Substitutions in an antibody Fv against a MarR-type protein

The target was an HTH marR-type domain-containing protein from Erysipelotrichaceae.

Target sequence: MQKNIGRLVSIVYRKRQSIINSLFQEENLPNAEVSILLHLYGNDGLSQEKLTKYLSIDKAAIARSISSLETKGYLRRVKNPKDKREYQIHLTKLGMDSEVLVKGKLDRLNESLLDGVSQKDIDIAYDVLTNIVNNLGIKLQEERK

Starting Fv, with VH and VL each numbered sequentially: VH: QVQLVQSGAEVKKPGSSVKVSCKASGGSFKNYGISWVRQAPGQGLEWMGSIYPIIGKTNYAQKFQGRVTITADESTSTAYMELSSLRSEDTAVYYCARVTHDELDHWGQGTLVTVSS VL: DIQMTQSPSSVSASVGDRVTITCRASQGISHYFNWYQQKPGKAPKLLIYAASNLQSGVPSRFSGSGSGTDFTLTISSLQPEDFATYYCQQTYGTDTFGQGTKVEIK

This is the structural model for those sequences.
Amino acid sequence: MQKNIGRLVSIVYRKRQSIINSLFQEENLPNAEVSILLHLYGNDGLSQEKLTKYLSIDKAAIARSISSLETKGYLRRVKNPKDKREYQIHLTKLGMDSEVLVKGKLDRLNESLLDGVSQKDIDIAYDVLTNIVNNLGIKLQEERK
Amino acid sequence: QVQLVQSGAEVKKPGSSVKVSCKASGGSFKNYGISWVRQAPGQGLEWMGSIYPIIGKTNYAQKFQGRVTITADESTSTAYMELSSLRSEDTAVYYCARVTHDELDHWGQGTLVTVSS
Amino acid sequence: DIQMTQSPSSVSASVGDRVTITCRASQGISHYFNWYQQKPGKAPKLLIYAASNLQSGVPSRFSGSGSGTDFTLTISSLQPEDFATYYCQQTYGTDTFGQGTKVEIK
Repeated sequence: MQKNIGRLVSIVYRKRQSIINSLFQEENLPNAEVSILLHLYGNDGLSQEKLTKYLSIDKAAIARSISSLETKGYLRRVKNPKDKREYQIHLTKLGMDSEVLVKGKLDRLNESLLDGVSQKDIDIAYDVLTNIVNNLGIKLQEERK
Repeated sequence: QVQLVQSGAEVKKPGSSVKVSCKASGGSFKNYGISWVRQAPGQGLEWMGSIYPIIGKTNYAQKFQGRVTITADESTSTAYMELSSLRSEDTAVYYCARVTHDELDHWGQGTLVTVSS
Repeated sequence: DIQMTQSPSSVSASVGDRVTITCRASQGISHYFNWYQQKPGKAPKLLIYAASNLQSGVPSRFSGSGSGTDFTLTISSLQPEDFATYYCQQTYGTDTFGQGTKVEIK
């Protein structure tokens, strides 16, 4: 009988989301907003439509998270002069300056989640999860170094 | 009603240091950046640096790197700017200003620092 | 550092005149650009943010335009309270101000 990974993926996702919400409580950044910032660190000036497509998150939730980040000063929406119905999403200085902190906390979380796992098993798990993402028709975004 | 109230005028000797305070009221201190801008007599505005308390990040103009230290105390809603190794050309009015989406939308009243022997 | 060059250095004008001030960045800065007004003995006041957006409480005779490297502040009909020095600012990189443009009564 094959092992069912769906339950484990759901548990990992739900618990990681909760940990991220706690991890960024002082910066006032819930998981959804952290995800938007991560995407923008290498892709400043994206439209809300493109951001929604890349994150595979509900359109209304993205809109609320962008509005929340703007109110908090991390980004600003700038009207596209060629299409007044479209906003380009730009990081502020605060948004840009938060990259080191945000990525640093997430890197430490990743190290904690992989504690006691050999490098060989990490590589295998990464490849397996990448194949699963590809089977879902999702293109992984290139991480900025 | 956001207000930024700065410490009073100071007269300093060359080679000494000055520390100017900027107390914020009428808004959340942690959620906004504070920039420091100076203006020598008859001259333009010169950005010195900024602090974003919510992420603990400071930025300094290259001209002042090594001589300026910007800090914030969230418990008192006060930002500080300390300039060391003072020279006569550091005589200026020093402003703090609140950063909102990169613009400086509220300014303190200014602090005159006079450097003379 | 990104240099901001304002033009002209000063303007002599009468009440009711249209006044135009330009600011050029040494490189592209997108919309990371602001205008400020300063009267003698006073702190600067924000007029325009993100190149073209009017700050709350600023009269509609003020307008900003431009993106990239060339930016313009326009006062459509100069009023007595508009005689002041105007500064541009970029925030794309390490913040820098233009050298200022003094608007004086003719």

All structures and binding effects described here were computed, and none were measured.

The first mutant changed VH tyrosine 52 to threonine and greatly underperformed the starting design, the initial reference, in silico. In CDR-H2, Tyr52 had rested against target Lys93 and Leu94, whereas the mutant could not be placed reliably on the target. Threonine was probably too short to cover the surface that the ring had covered.

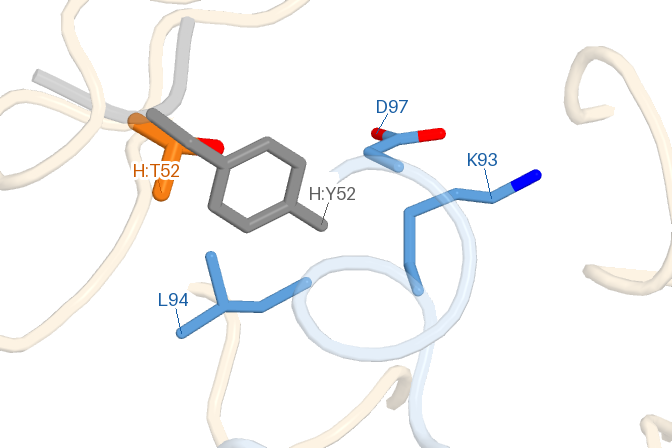
VH tyrosine 52 to threonine beside target Lys93, Leu94 and Asp97, with the old side chain gray, the new one orange and target residues blue. Throughout, dashed lines are the polar contacts of just the one model drawn; the discussion ignores those that don't recur across predictions.

The next mutant combined VH lysine 30 to arginine, VH asparagine 31 to serine and VL threonine 94 to proline, and was expected to enhance affinity. In CDR-H1, Arg30 kept the lysine's hydrogen bond to the backbone of target Glu26 and added a salt bridge to its carboxylate. VH position 31 only grazed target Lys72 before and after, as did VL position 94 with target Lys93. This comparison could not assign the gain to one substitution. All three entered the reference.

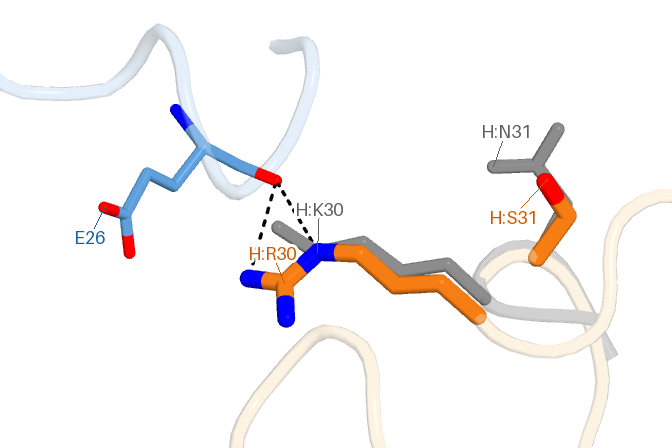
VH lysine 30 to arginine and asparagine 31 to serine, with target Glu26.

Changing VH tyrosine 52 to leucine, VL tyrosine 49 to tryptophan and VL glycine 93 to leucine was expected to reduce affinity sharply. In the reference, VH Tyr52 lay against target Leu94, framework VL Tyr49 lay against target Arg76, and the backbone of VL Gly93 hydrogen-bonded to target Lys93. No dependable binding mode emerged for the mutant. Losing the VH ring or crowding either VL site could have been responsible.

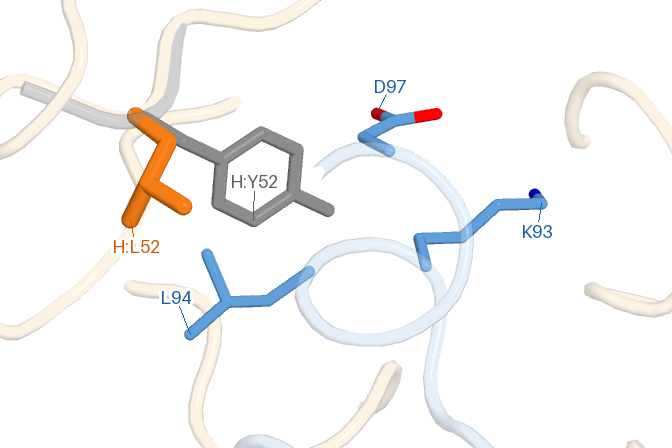
VH tyrosine 52 to leucine, overlaid on the earlier design's pose, with target Lys93, Leu94 and Asp97.

With VH histidine 101 changed to tyrosine, the Fv underperformed in silico. This CDR-H3 histidine had contacted target Gly73, Arg76 and Thr92, hydrogen-bonding to the backbone of target Glu70 and, through both side chain and backbone, to Arg76. Tyrosine touched the same residues but made none of those bonds, and neighboring VH Asp102 stopped packing against target Lys93. The larger ring may have nudged the loop out of position.

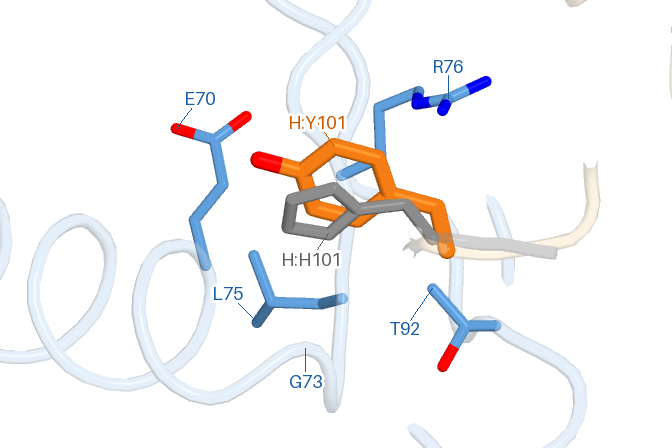
VH histidine 101 to tyrosine among target Glu70, Gly73, Leu75, Arg76 and Thr92.

A mutant carrying VH tyrosine 52 to aspartate, VL threonine 91 to isoleucine and VL tyrosine 92 to tryptophan fell far below the reference in silico. Its placement was uncertain. Previously, VH Tyr52 had covered target Leu94, while in CDR-L3 the Thr91 backbone had bonded to target Lys93 and Tyr92 had just brushed it. A carboxylate is a poor partner for leucine, although the bulkier VL residues may also have contributed.

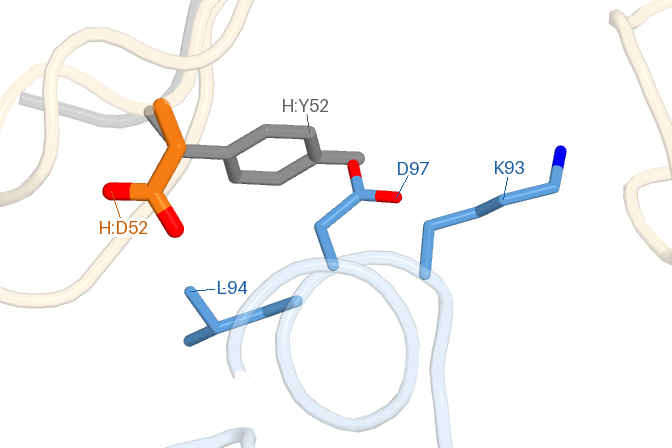
VH tyrosine 52 to aspartate, superimposed on the earlier pose, with target Lys93, Leu94 and Asp97.

Substituting VH asparagine 59 to tyrosine and VL tyrosine 32 to tryptophan was expected to reduce affinity greatly. VH Asn59 had hydrogen-bonded to target Asp97. VL Tyr32, in CDR-L1, had bonded to target Asp44 and the Leu91 backbone while leaning on Met96. The mutant yielded no credible complex, perhaps because larger rings could not reproduce these directional bonds.

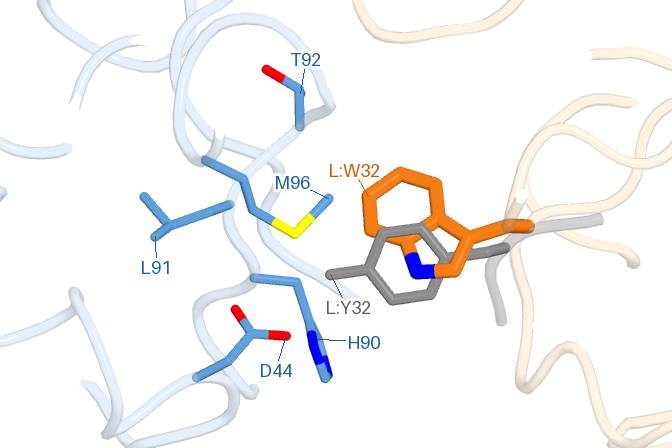
VL tyrosine 32 to tryptophan near target Asp44, His90, Leu91, Thr92 and Met96.

VH arginine 30 to lysine, valine 99 to proline and histidine 101 to tyrosine together underperformed by a wide margin in silico. The model could not settle on a pose, leaving the fate of the bonds from VH Arg30 to target Glu26, and from VH His101 to target Glu70 and Arg76, unknown. VH Tyr101 had already been unfavorable alone. VH Val99 had no consistent target contact, but a rigid proline there may have further distorted CDR-H3.

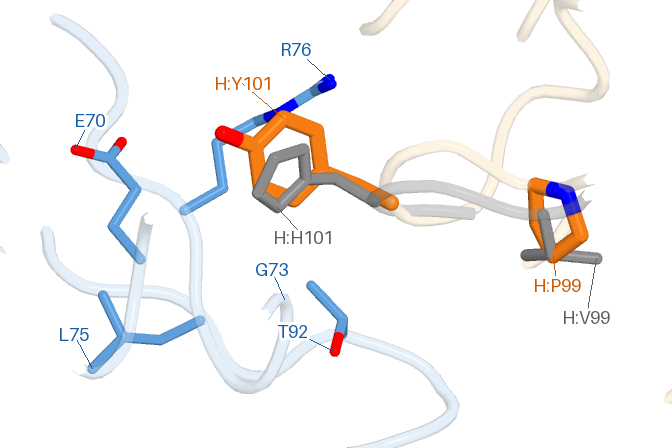
VH histidine 101 to tyrosine and valine 99 to proline, with target Glu70, Gly73, Leu75, Arg76 and Thr92.

For VH isoleucine 54 to threonine with VH glutamate 103 to tyrosine, a large reduction in affinity was predicted. Ile54 had nestled against target Glu27 and Leu94, and Glu103 had formed a salt bridge with target Arg76. The mutant had no trustworthy pose. It put a hydroxyl at a largely nonpolar contact and removed a complementary charge, either of which might have been costly.

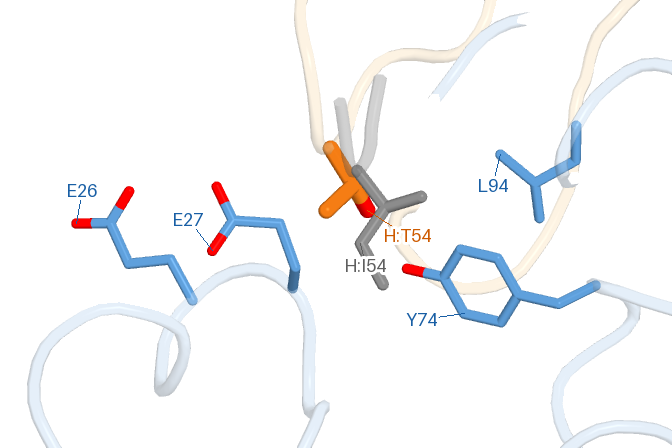
VH isoleucine 54 to threonine, laid onto the earlier pose, with target Glu26, Glu27, Tyr74 and Leu94.

On its own, VH arginine 30 to lysine performed about as well as the reference in silico. Lysine made both the hydrogen bond to the target Glu26 backbone and the salt bridge, so either cation appeared adequate. Arginine was therefore unlikely to explain the earlier three-substitution gain by itself, though it stayed in the reference.

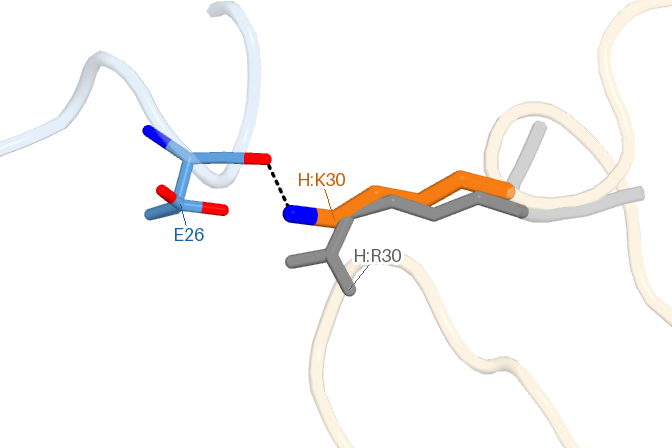
VH arginine 30 to lysine beside target Glu26.

The mutant with VH histidine 101 changed to lysine outperformed the reference in silico and replaced it. Lysine lay along target Glu70, Gly73, Arg76 and Thr92. It lost histidine's side-chain hydrogen bonds but, unlike tyrosine, preserved the bond from its own backbone to Arg76. A flexible chain may have fitted without disturbing the loop. Its positive charge nevertheless sat close to Arg76, and the contacts did not fully explain the gain.

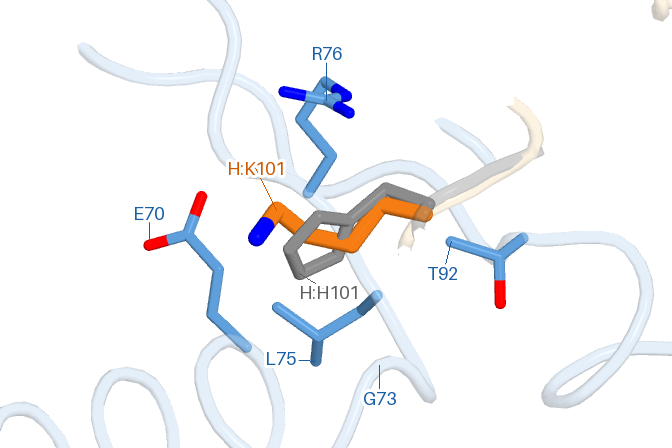
VH histidine 101 to lysine among target Glu70, Gly73, Leu75, Arg76 and Thr92.

Changing VH aspartate 102 to asparagine was expected to reduce affinity severely. Asp102 had sat against target Thr92 and Lys93 and hydrogen-bonded to the Lys93 backbone, but no reliable complex was obtained with asparagine. Because the two side chains are nearly the same size, the result suggested a need for the carboxylate's charge or its paired acceptor oxygens.

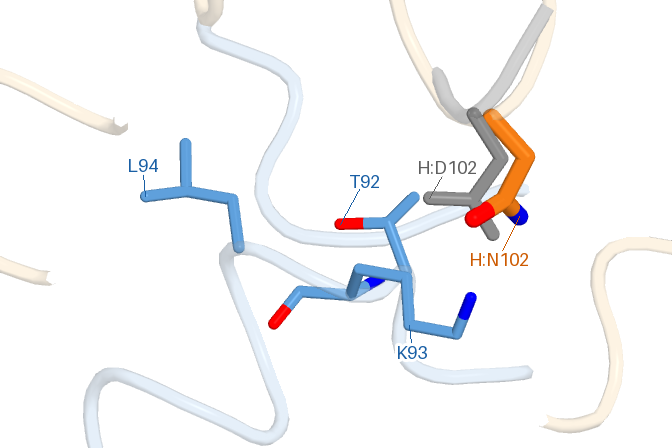
VH aspartate 102 to asparagine, overlaid on the earlier pose, with target Thr92, Lys93 and Leu94.

Another mutant joined VH isoleucine 55 to valine, VH lysine 57 to histidine and VL histidine 31 to valine, and it underperformed badly in silico. VH Ile55 had spanned target Leu94, Asp97 and Ser98, VH Lys57 had reached target Asp97, and VL His31 had touched target Val78. The new pose was doubtful. All three replacements were shorter, and one weakened the positive charge beside an aspartate, so several small losses may have added up.

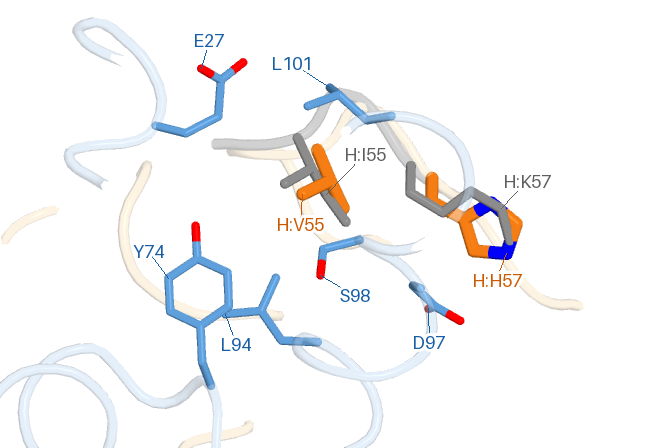
VH isoleucine 55 to valine and lysine 57 to histidine, with target Glu27, Tyr74, Leu94, Asp97, Ser98 and Leu101.

VL threonine 91 to asparagine was expected to reduce affinity. The threonine's backbone had hydrogen-bonded to target Lys93, whereas asparagine made only glancing contact. Since the lost bond belonged to the main chain, threonine probably helped by holding CDR-L3 in a suitable shape.

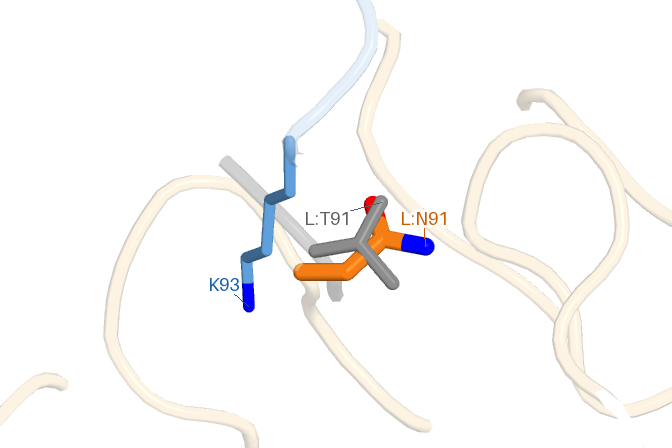
VL threonine 91 to asparagine beside target Lys93.

Pairing VH isoleucine 54 to valine with VL tyrosine 32 to arginine gave a mutant that outperformed the reference in silico. VH Val54 retained the packing against target Glu27 and Leu94. VL Arg32 kept the bond to the target Leu91 backbone and turned the hydrogen bond with target Asp44 into a salt bridge. That charge pair was a plausible source of the gain, but neither substitution was tested alone. Both were carried forward.

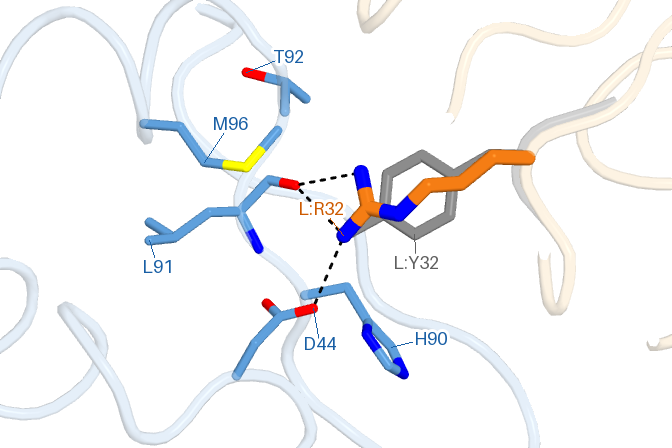
VL tyrosine 32 to arginine near target Asp44, His90, Leu91, Thr92 and Met96.

The combination of VH aspartate 102 to methionine, VL arginine 32 to valine and VL alanine 50 to glutamine was expected to reduce affinity steeply. No convincing pose was found. Methionine could not replace the bond from VH Asp102 to the target Lys93 backbone, nor valine the bonds from VL Arg32 to target Asp44 and Leu91. Glutamine may also have crowded target Arg76, against which VL Ala50 in CDR-L2 had rested. Their separate effects remained unknown.

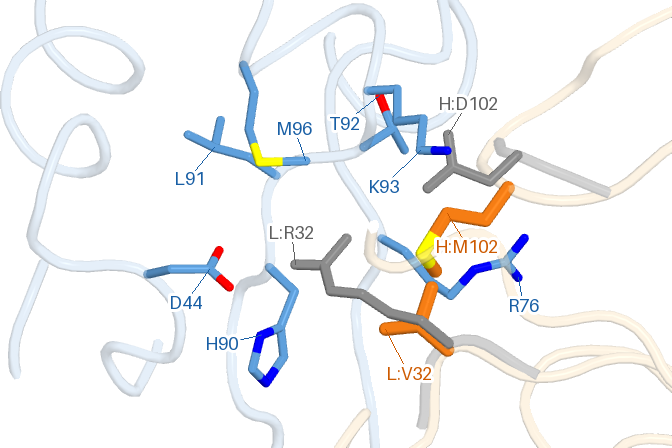
VH aspartate 102 to methionine and VL arginine 32 to valine, superimposed on the earlier pose, with target Asp44, Arg76, His90, Leu91, Thr92, Lys93 and Met96.

The best design thus carried VH Arg30, Ser31, Val54 and Lys101 with VL Arg32 and Pro94. It far outperformed the starting Fv in silico, and its interface was modelled with confidence.

Its sequence was: VH: QVQLVQSGAEVKKPGSSVKVSCKASGGSFRSYGISWVRQAPGQGLEWMGSIYPVIGKTNYAQKFQGRVTITADESTSTAYMELSSLRSEDTAVYYCARVTKDELDHWGQGTLVTVSS VL: DIQMTQSPSSVSASVGDRVTITCRASQGISHRFNWYQQKPGKAPKLLIYAASNLQSGVPSRFSGSGSGTDFTLTISSLQPEDFATYYCQQTYGPDTFGQGTKVEIK

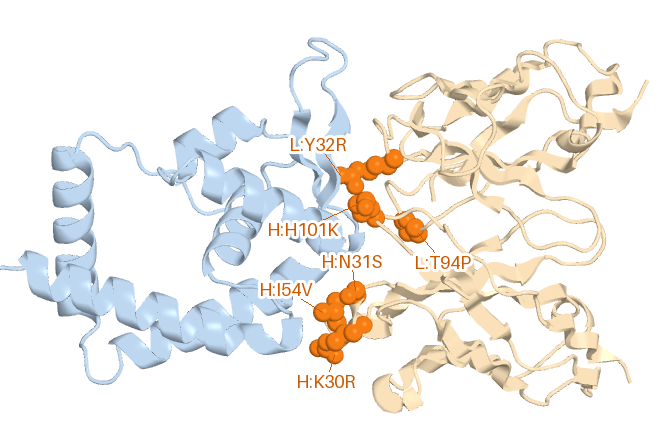
The whole final complex, with the target pale blue, the binder pale orange and side chains that differ from the start as orange spheres.

Overall, the predictions favored a binder that surrounded target Lys93 and Arg76. Lys93 was held by VH Asp102, the backbones of VL Thr91 and Gly93, and a salt bridge from VL Asp95. Arg76 paired with VH Glu103, rested against VL Tyr49 and Ala50, and bonded to the backbone at VH 101, where flexible lysine was preferred. Target Leu94 was best served by the VH Tyr52 ring and aliphatic side chains at VH 54 and 55. The target's acidic residues suited cations and hydrogen-bond donors: VL Arg32 for Asp44, VH Lys57 and Asn59 for Asp97, and either arginine or lysine at VH 30 for Glu26.

The clearest substitutions to avoid, each unfavorable alone in silico, were threonine at VH 52, asparagine at VH 102, tyrosine at VH 101 and asparagine at VL 91. Less certainly, since the evidence came from combined mutants, the predictions also disfavored adding bulk at the VL contacts or removing the charges paired with the target.